Side-chain changes in a nanobody directed at HypA

The target is the hydrogenase maturation factor HypA from Chloroflexota: MHELAITQRILEIALEHAGRAGARRITDIYLVIGDLSSVVDDSVQFFFDHLTPGTPAEGATLHFTRLPARYRCRACGEEFTPERGLAWQCPACQGWNVEVLQGKEFYLESIEVE

The starting nanobody, numbered sequentially along its chain and not by an antibody scheme, is: QVQLVESGGGLVQAGDSLRLSCAASGRTDGLFMLGWFRQAPGKERERVASILPSGDITDYADSVKGRFTISRDNAKRTLYLQMNTLKPEDTAVYYCAAQDSDVAIYWGQGTQVTVSS

Predicted starting complex, target first:
């Protein structure tokens, strides 16, 4: 249950921030999810729906921003986004020495409260 | 240091199914992506399928999509390739591959798959 554990942690962070702000209700939760994180919006929504009843986050609207995969070739410096998000080789030089610059993210960006 | 050992290759008839396994040992915790490649005589090695450690993101070459399924068992440190509806053009040496997030690609020794008409 990888998504469940992360979703619980995100909810805890959101509730802590709301509490420090003196808020009684969270209305909106803004999440950033990378395409390589293996996290699916519907799964996060499902876990939130089951975790939030009885908390100030109950009924909050989830907003998802997806970040595309970005890679860099360490041999030639080419930055690229593979067509399907997974890459073994640089498309410019065919080198195998590539690194992920973006796409593994899953974090709470912000909340809105009342 | 990661070692990959393929098994399950063989001679089959067109239309048959075959399941390849790849056992991973050594320092596997840093691996980012796993995959299967194949190389037919006189051709360049080509990607067949890729999978992330979570198992939720997969990618397939167009020529095998719908017929082949990549999967993994993290507890057994084993990668699988289920090959259904095999065709003579699937004949190749199949290689297991693993990529750590920083630099290295690890290759297995390969297992021969031969599909006769």
């Amino acid at each position: 249950m990888h998504e469940l554990a992360i979703t619980q942690r995100i909810l805890e962070i959101a509730l802590e921030h709301a509490g420090r702000a003196g808020a009684r209700r969270i209305t909106d939760i803004y999440l950033v999810i990378g395409d390589l994180s293996s996290v699916v919006d519907d799964s996060v929504q499902f876990f939130f729906d089951h975790l939030t009843p009885g908390t100030p986050a109950e009924g909050a609207t989830l907003h998802f921003t997806r970040l595309p995969a970005r890679y860099r070739c360490r041999a030639c410096g080419e930055e690229f986004t593979p067509e399907r998000g997974l890459a073994w080789q640089c498309p410019a030089c065919q080198g195998w020495n590539v690194e992920v610059l973006q796409g593994k993210e899953f974090y709470l960006e912000s909340i809105e409260v009342e | 240091q990661v070692q990959l050992v393929e098994s399950g290759g063989g001679l089959v008839q067109a239309g048959d199914s075959l399941r390849l396994s790849c056992a991973a040992s050594g320092r596997t915790d840093g691996l980012f992506m796993l995959g299967w490649f194949r190389q037919a005589p006189g051709k360049e090695r080509e990607r067949v399928a890729s999978i992330l450690p979570s198992g939720d993101i997969t990618d397939y070459a167009d020529s095998v999509k719908g017929r082949f399924t990549i999967s993994r068992d993290n507890a057994k440190r084993t990668l699988y390739l289920q090959m259904n509806t095999l065709k003579p053009e699937d004949t190749a040496v199949y290689y297991c591959a693993a990529q750590d997030s920083d630099v290295a690609i690890y290759w297995g020794q390969g297992t021969q798959v031969t599909v006769s008409s």

The site on HypA comprises the loop segments Asp35 to Val40 and Glu83 to Trp88, the loop residues Trp96 and Lys104, and the strand residues Tyr71 and Val98 to Val100. All structures, and all judgements of how a change affects binding, are computed rather than measured. Each mutant is made from the best design so far, the incumbent, and compared with it. The starting nanobody has no reliable placement on the target.

M33I, in CDR1, leaves predicted binding about the same. Exchanging flexible methionine for branched isoleucine keeps the position hydrophobic, but neither version docks convincingly, so there are no contacts to compare. The starting design remains the incumbent.

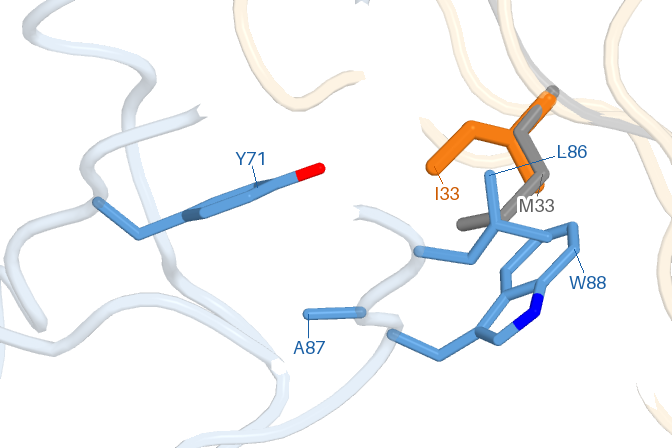
M33I near target Tyr71, Leu86, Ala87 and Trp88, with the old side chain gray, the new one orange and target residues blue. Only one of the repeated predictions is pictured each time, with dashes for its possible hydrogen bonds; a bond that most other predictions lack is treated as absent in the text.

Q99R, in CDR3, is predicted to improve binding and is carried forward. The nanobody now takes a defined position, with its Arg99 lying against target Trp88 and hydrogen bonding to the backbone of target Trp88 and Trp96. Arginine reaches farther than glutamine, and its flat guanidinium group can both rest on an aromatic ring and donate hydrogen bonds to carbonyls, which probably explains the gain.

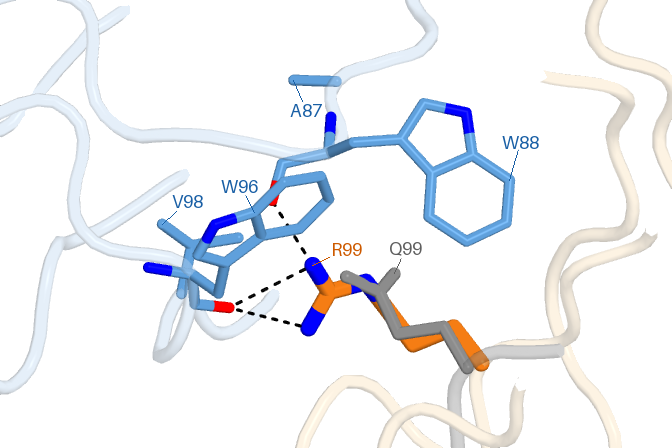
Q99R with target Ala87, Trp88, Trp96 and Val98.

I57Y+V103L+I105V comes out behind in the prediction. In the incumbent, Ile57 of CDR2 touches target Leu86, Ile105 of CDR3 rests against target Trp88 and Trp96, and Val103 of CDR3 has no consistent partner. The mutant cannot be placed reliably. Shortening residue 105 may cost packing against the tryptophans, but that change is not isolated.

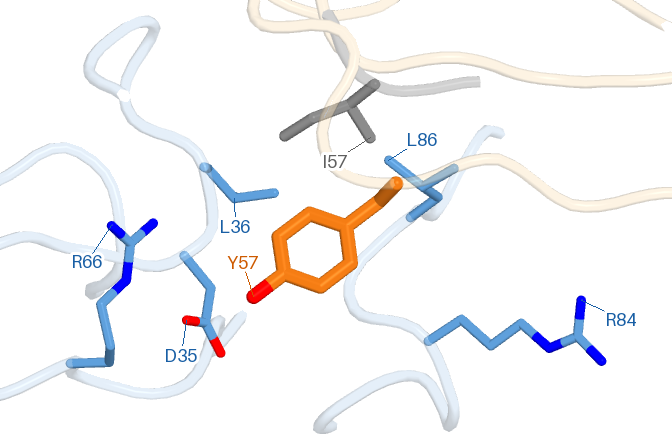
I57Y with target Asp35, Leu36, Arg66, Arg84 and Leu86.

F32L+S54G+I57Y is a better predicted binder and becomes the incumbent. Binder Tyr57 keeps the contact with target Leu86, extends it to Glu83 and Arg84, and hydrogen bonds to Glu83. A ring tipped with a hydroxyl plausibly suits this partly charged, partly hydrophobic loop. In CDR1, Leu32 retains target Leu36 but gives up Val100 and Lys104, while Gly54 in CDR2 loses the serine's hydrogen bond to target Ser38.

Elsewhere, binder Leu52 and Asp56 engage target Arg84, by packing and a salt bridge respectively, and binder Ser101 gains a backbone hydrogen bond to target Lys104. Binder Met33, Arg47 and Asp59 let go of target Leu86, Trp88 and Arg84, respectively. With so much rearranged, no single change can take the credit.

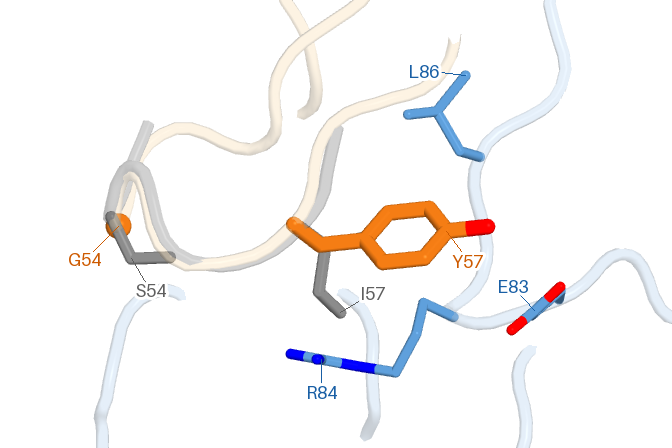
I57Y and S54G with target Glu83, Arg84 and Leu86.

With S50P+Y57S+S101Y, the modelled interaction gets much weaker, and no dependable arrangement remains. Ser50 of CDR2 had touched target Leu86 and hydrogen bonded to Trp88, and proline lacks its hydroxyl. Serine at binder position 57 removes the ring that lay along the same target loop, while tyrosine adds bulk in CDR3 near target Lys104. Any of these could contribute.

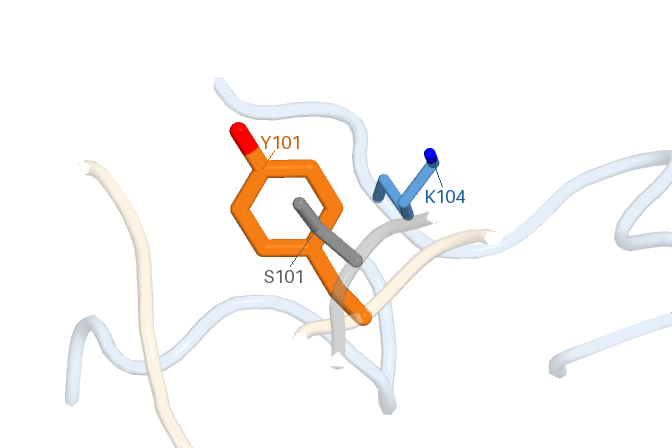
S101Y with target Lys104.

L34T+S50F+D56Y is predicted to impair binding severely. The incumbent's Leu34, in CDR1, only grazes target Trp88, but its Ser50 hydrogen bonds to that residue and its Asp56 pairs with target Arg84. The aromatic replacements remove the hydroxyl and the charge, and phenylalanine may be too large for position 50, although there is no trustworthy complex to confirm this.

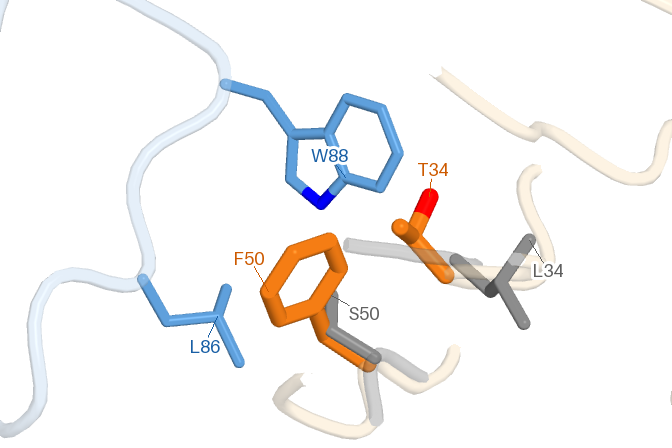
S50F and L34T with target Leu86 and Trp88.

M33W+G35W+A97Y falls far behind in the prediction. All of the original binder residues border target Trp88: Met33 lies against it and Ala87, Ala97 of CDR3 contacts it, and Gly35 of CDR1 brushes it. Large aromatic side chains probably fill the space that the target's tryptophan needs, and the mutant finds no settled position.

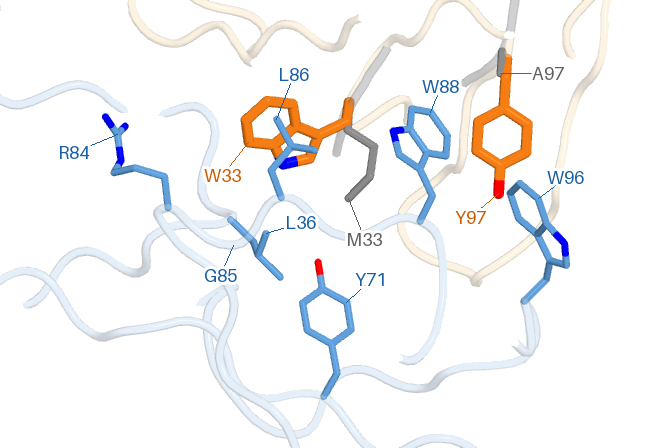
M33W and A97Y with target residues including Leu86, Trp88 and Trp96.

L52D+Y57K+R99L is a much poorer predicted binder, with no clear binding mode. Binder Leu52 and Tyr57 had both covered target Arg84 and Leu86, and charged replacements are likely to suit the leucine badly. Leucine at binder position 99 also cannot supply the arginine's hydrogen bonds to the target backbone.

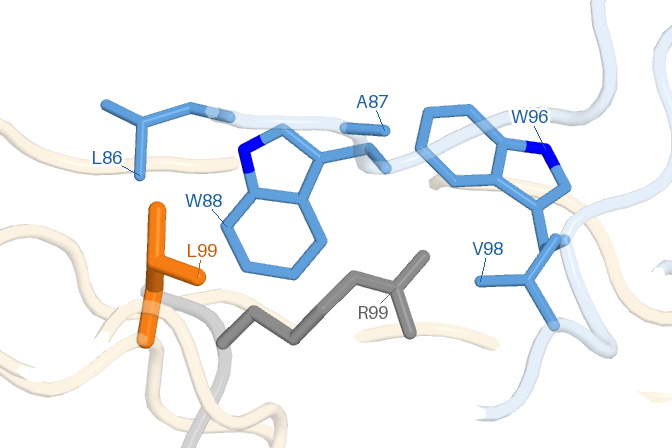
R99L with target Leu86, Ala87, Trp88, Trp96 and Val98.

G55S+D56G+V103L comes out ahead in the prediction, and all three changes are kept. Where binder Val103 only skimmed the target strand, Leu103 packs against its Val98 and Val100, presumably because the longer hydrophobic side chain closes a gap. Binder Leu32 also reaches target Lys104, while Ser55 of CDR2, like the glycine before it, has no steady partner. The gain comes despite losing the salt bridge from binder Asp56 and the packing from Leu52 to target Arg84, along with binder Tyr57's hold on target Glu83, so these interactions appear dispensable.

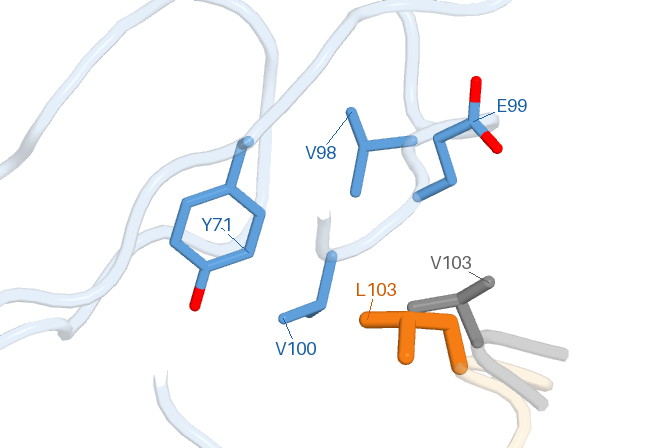
V103L with target Tyr71, Val98, Glu99 and Val100.

G35D makes the modelled interaction far weaker, and the nanobody no longer docks reliably. Binder Gly35 lies at the edge of contact with target Trp88. Aspartate probably puts both bulk and a poorly solvated charge beside the ring, suggesting that a residue can matter for the room it leaves.

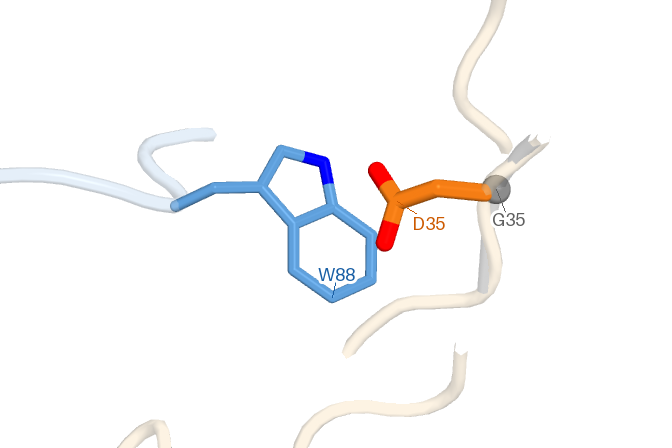
G35D with target Trp88.

G30Y+M33F+Y57Q is a poorer predicted binder. Position 30 of CDR1 makes no lasting contact in either form. Binder Phe33 adds target Leu86 to the methionine's partners, whereas Gln57 loses Leu86 and keeps only target Arg84. Binder Asp59 and Leu103 pick up target Arg84 and Tyr71, respectively. The added contacts may fail to make up for the tyrosine ring, though the changes cannot be separated.

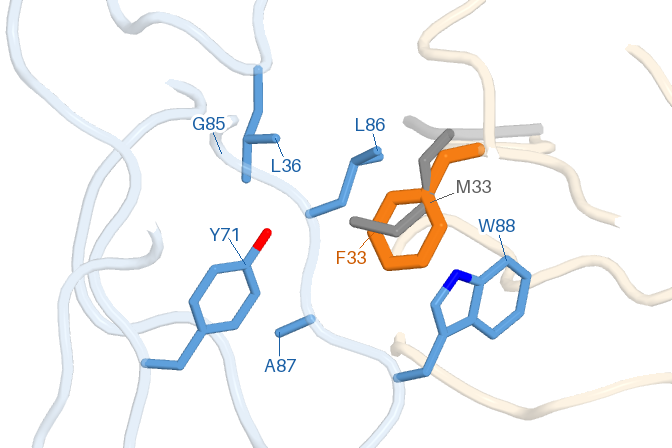
M33F with target residues including Leu86, Ala87 and Trp88.

G30S+L31I+S101D is predicted to improve binding and becomes the incumbent. CDR1 positions 30 and 31 have no stable target contact before or after. Binder Asp101 preserves the backbone hydrogen bond to target Lys104, and binder Arg99 gains one to the backbone of target Ala87. A negative charge near the lysine may help, but no salt bridge appears, and the CDR1 changes could act through loop shape.

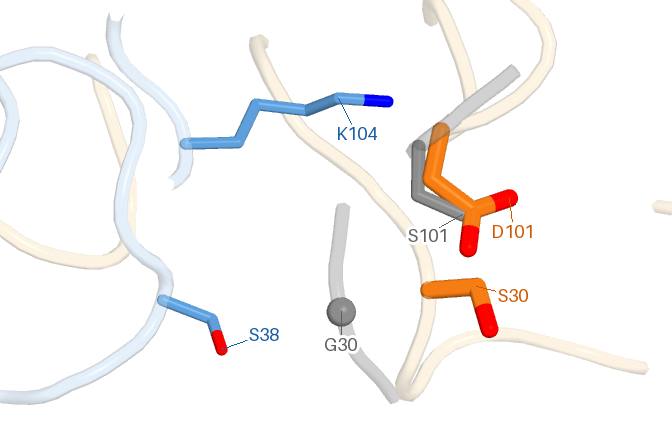
S101D and G30S with target Ser38 and Lys104.

L52F+G54N+A97V comes out far behind in the prediction. Binder Phe52 keeps target Leu86 but loses Leu36, Asn54 remains marginal beside target Ser37 and Ser38, and Val97 still meets target Trp88. Binder Ser50 and Tyr57 both leave target Leu86, and binder Leu32 leaves target Lys104. The larger side chains may push the surfaces out of register, despite new contacts from binder Met33 to target Leu86 and binder Leu103 to target Tyr71.

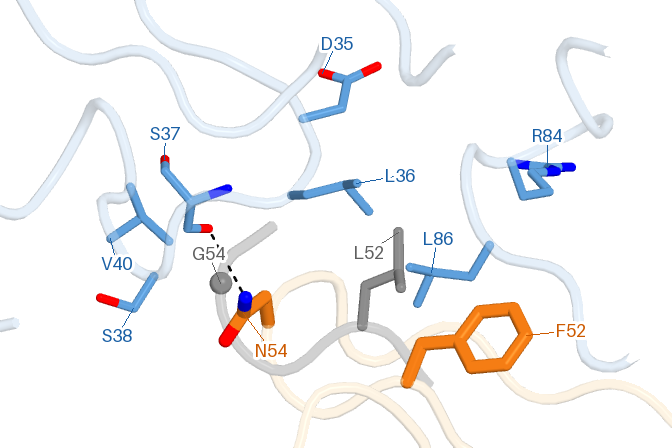
L52F and G54N with target residues including Leu36, Ser37, Ser38 and Leu86.

S50Y is predicted to impair binding greatly, and the mutant has no credible placement. The binder's serine had fitted against target Leu86 while hydrogen bonding to Trp88. Tyrosine also has a hydroxyl, but carries it at the far end of a large ring, so this single change suggests that position 50 needs to be small.

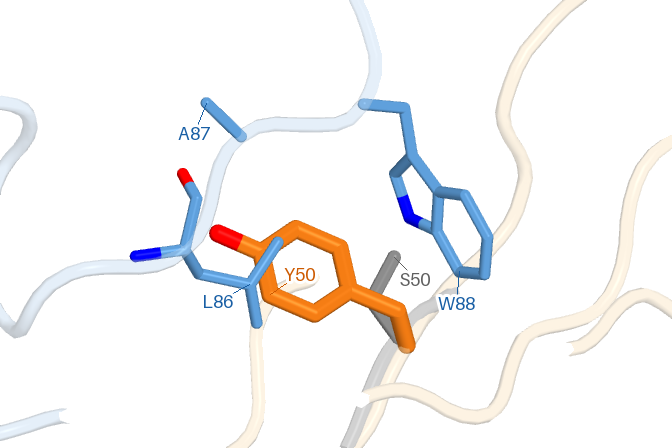
S50Y with target Leu86, Ala87 and Trp88.

With P53I+A98E+R99L, the modelled interaction weakens sharply and its geometry becomes uncertain. Leucine cannot reproduce the hydrogen bonds from binder Arg99 to the backbone of target Ala87, Trp88 and Trp96, a likely cause. Pro53 of CDR2 had no regular partner and Ala98 of CDR3 scarcely met target Trp88, but replacing them could also disturb the binder's structure.

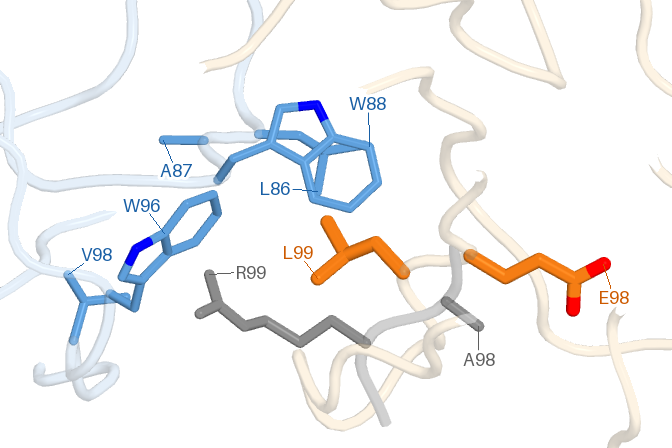
R99L and A98E with target Leu86, Ala87, Trp88, Trp96 and Val98.

L34Y+L52Y+S55D is a far poorer predicted binder. Binder residue 34 still only grazes target Trp88, and Tyr52 trades target Leu36 for Arg84. Salt bridges form between binder Asp55, previously a peripheral serine, and target Arg84, and between binder Asp102 and target Lys104. However, target Leu86 shifts from binder Ser50 and Tyr57 to Leu32 and Met33, and Leu32 loses target Lys104. The new charge pairs apparently do not compensate for the disturbed packing.

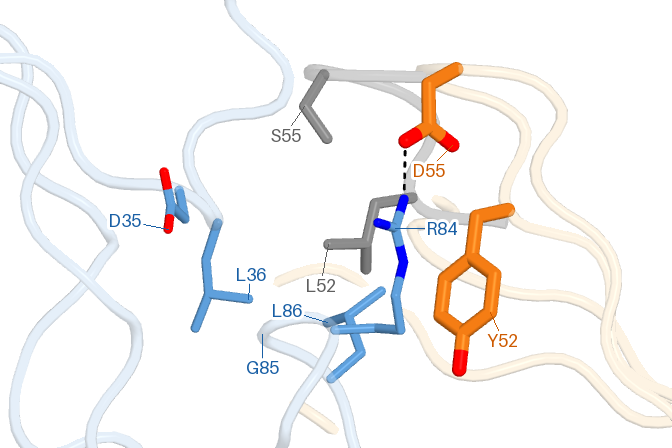
L52Y and S55D with target Asp35, Leu36, Arg84, Gly85 and Leu86.

L32Y+G54L+Y57K trails the incumbent by a wide margin in the prediction. Binder Leu32 had rested on target Lys104, Gly54 had skirted target Ser37 to Val40, and Tyr57 had covered target Arg84 and Leu86. Leucine may crowd the serine-containing loop and lysine may repel the target's arginine, but the complex is too uncertain to tell.

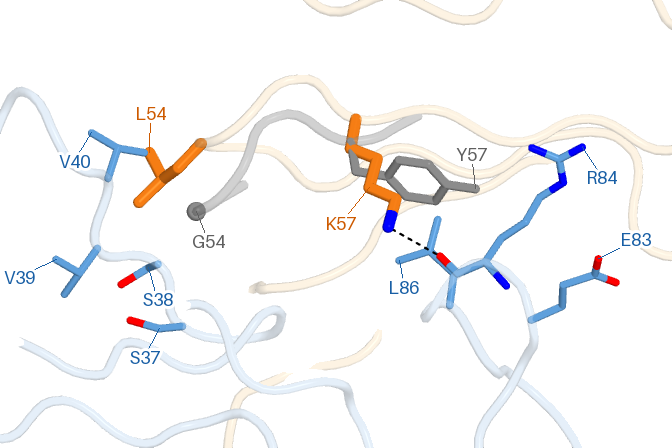
Y57K and G54L with target Ser37 to Val40, Glu83, Arg84 and Leu86.

D29S+Y57I+I105V is predicted to impair binding. Ser29 of CDR1 gains only a glancing contact with target Ser38, and binder Val105 still reaches target Trp96. Binder Ile57 keeps target Arg84 but loses Leu86, and binder Arg99 loses its hydrogen bond to target Ala87. These losses may outweigh the new contacts from binder Thr58 and Asp59 to target Arg84, and from binder Met33 to target Leu86.

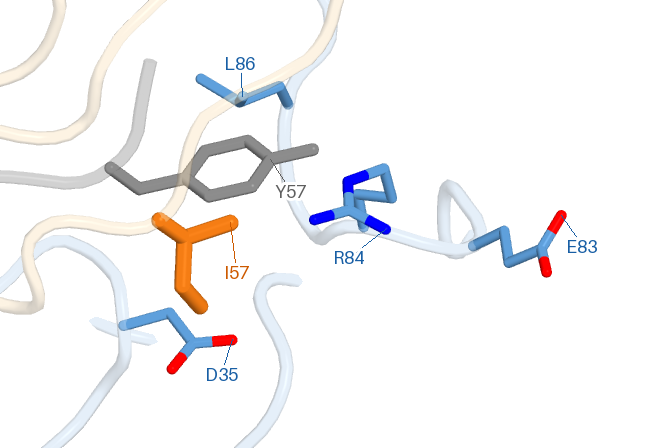
Y57I with target Asp35, Glu83, Arg84 and Leu86.

The best design overall carries G30S+L31I+F32L+S54G+G55S+D56G+I57Y+Q99R+S101D+V103L. It is a far better predicted binder than the starting nanobody, and its interface is modelled with confidence.

Its sequence is: QVQLVESGGGLVQAGDSLRLSCAASGRTDSILMLGWFRQAPGKERERVASILPGSGYTDYADSVKGRFTISRDNAKRTLYLQMNTLKPEDTAVYYCAARDDDLAIYWGQGTQVTVSS

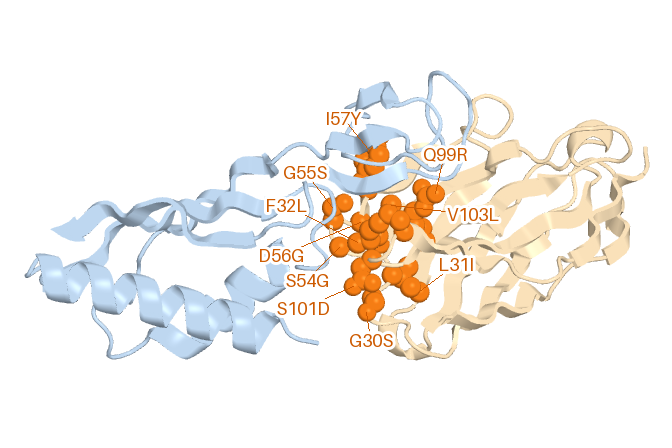
The final complex, with the target pale blue, the binder pale orange and side chains that differ from the start as orange spheres.

The predictions favor a binder that accommodates target Leu86, Trp88 and Trp96. Arginine at binder position 99, the only gain traced to a single change, lies against Trp88 and hydrogen bonds to the target backbone. Binder Met33, Ala97 and framework Phe37 also surround Trp88, while Phe37, Ile105 and framework Trp107 meet Trp96. Glycine at binder position 35 and serine at 50 appear to leave the necessary room, as a single enlargement at either causes a large predicted loss.

On the less direct evidence of combined changes, the predictions favor leucine at binder position 52 against target Leu36 and Leu86, tyrosine at 57 across target Arg84 and Leu86, and leucine at 103 against target Val98 and Val100. They also support glycine at binder position 54, with Leu32 and Asp101 beside target Lys104. They disfavor bulk or negative charge in the space around target Trp88, aromatic residues at binder position 52, the removal of binder Arg99 or Tyr57, and salt bridges gained at the expense of close hydrophobic packing.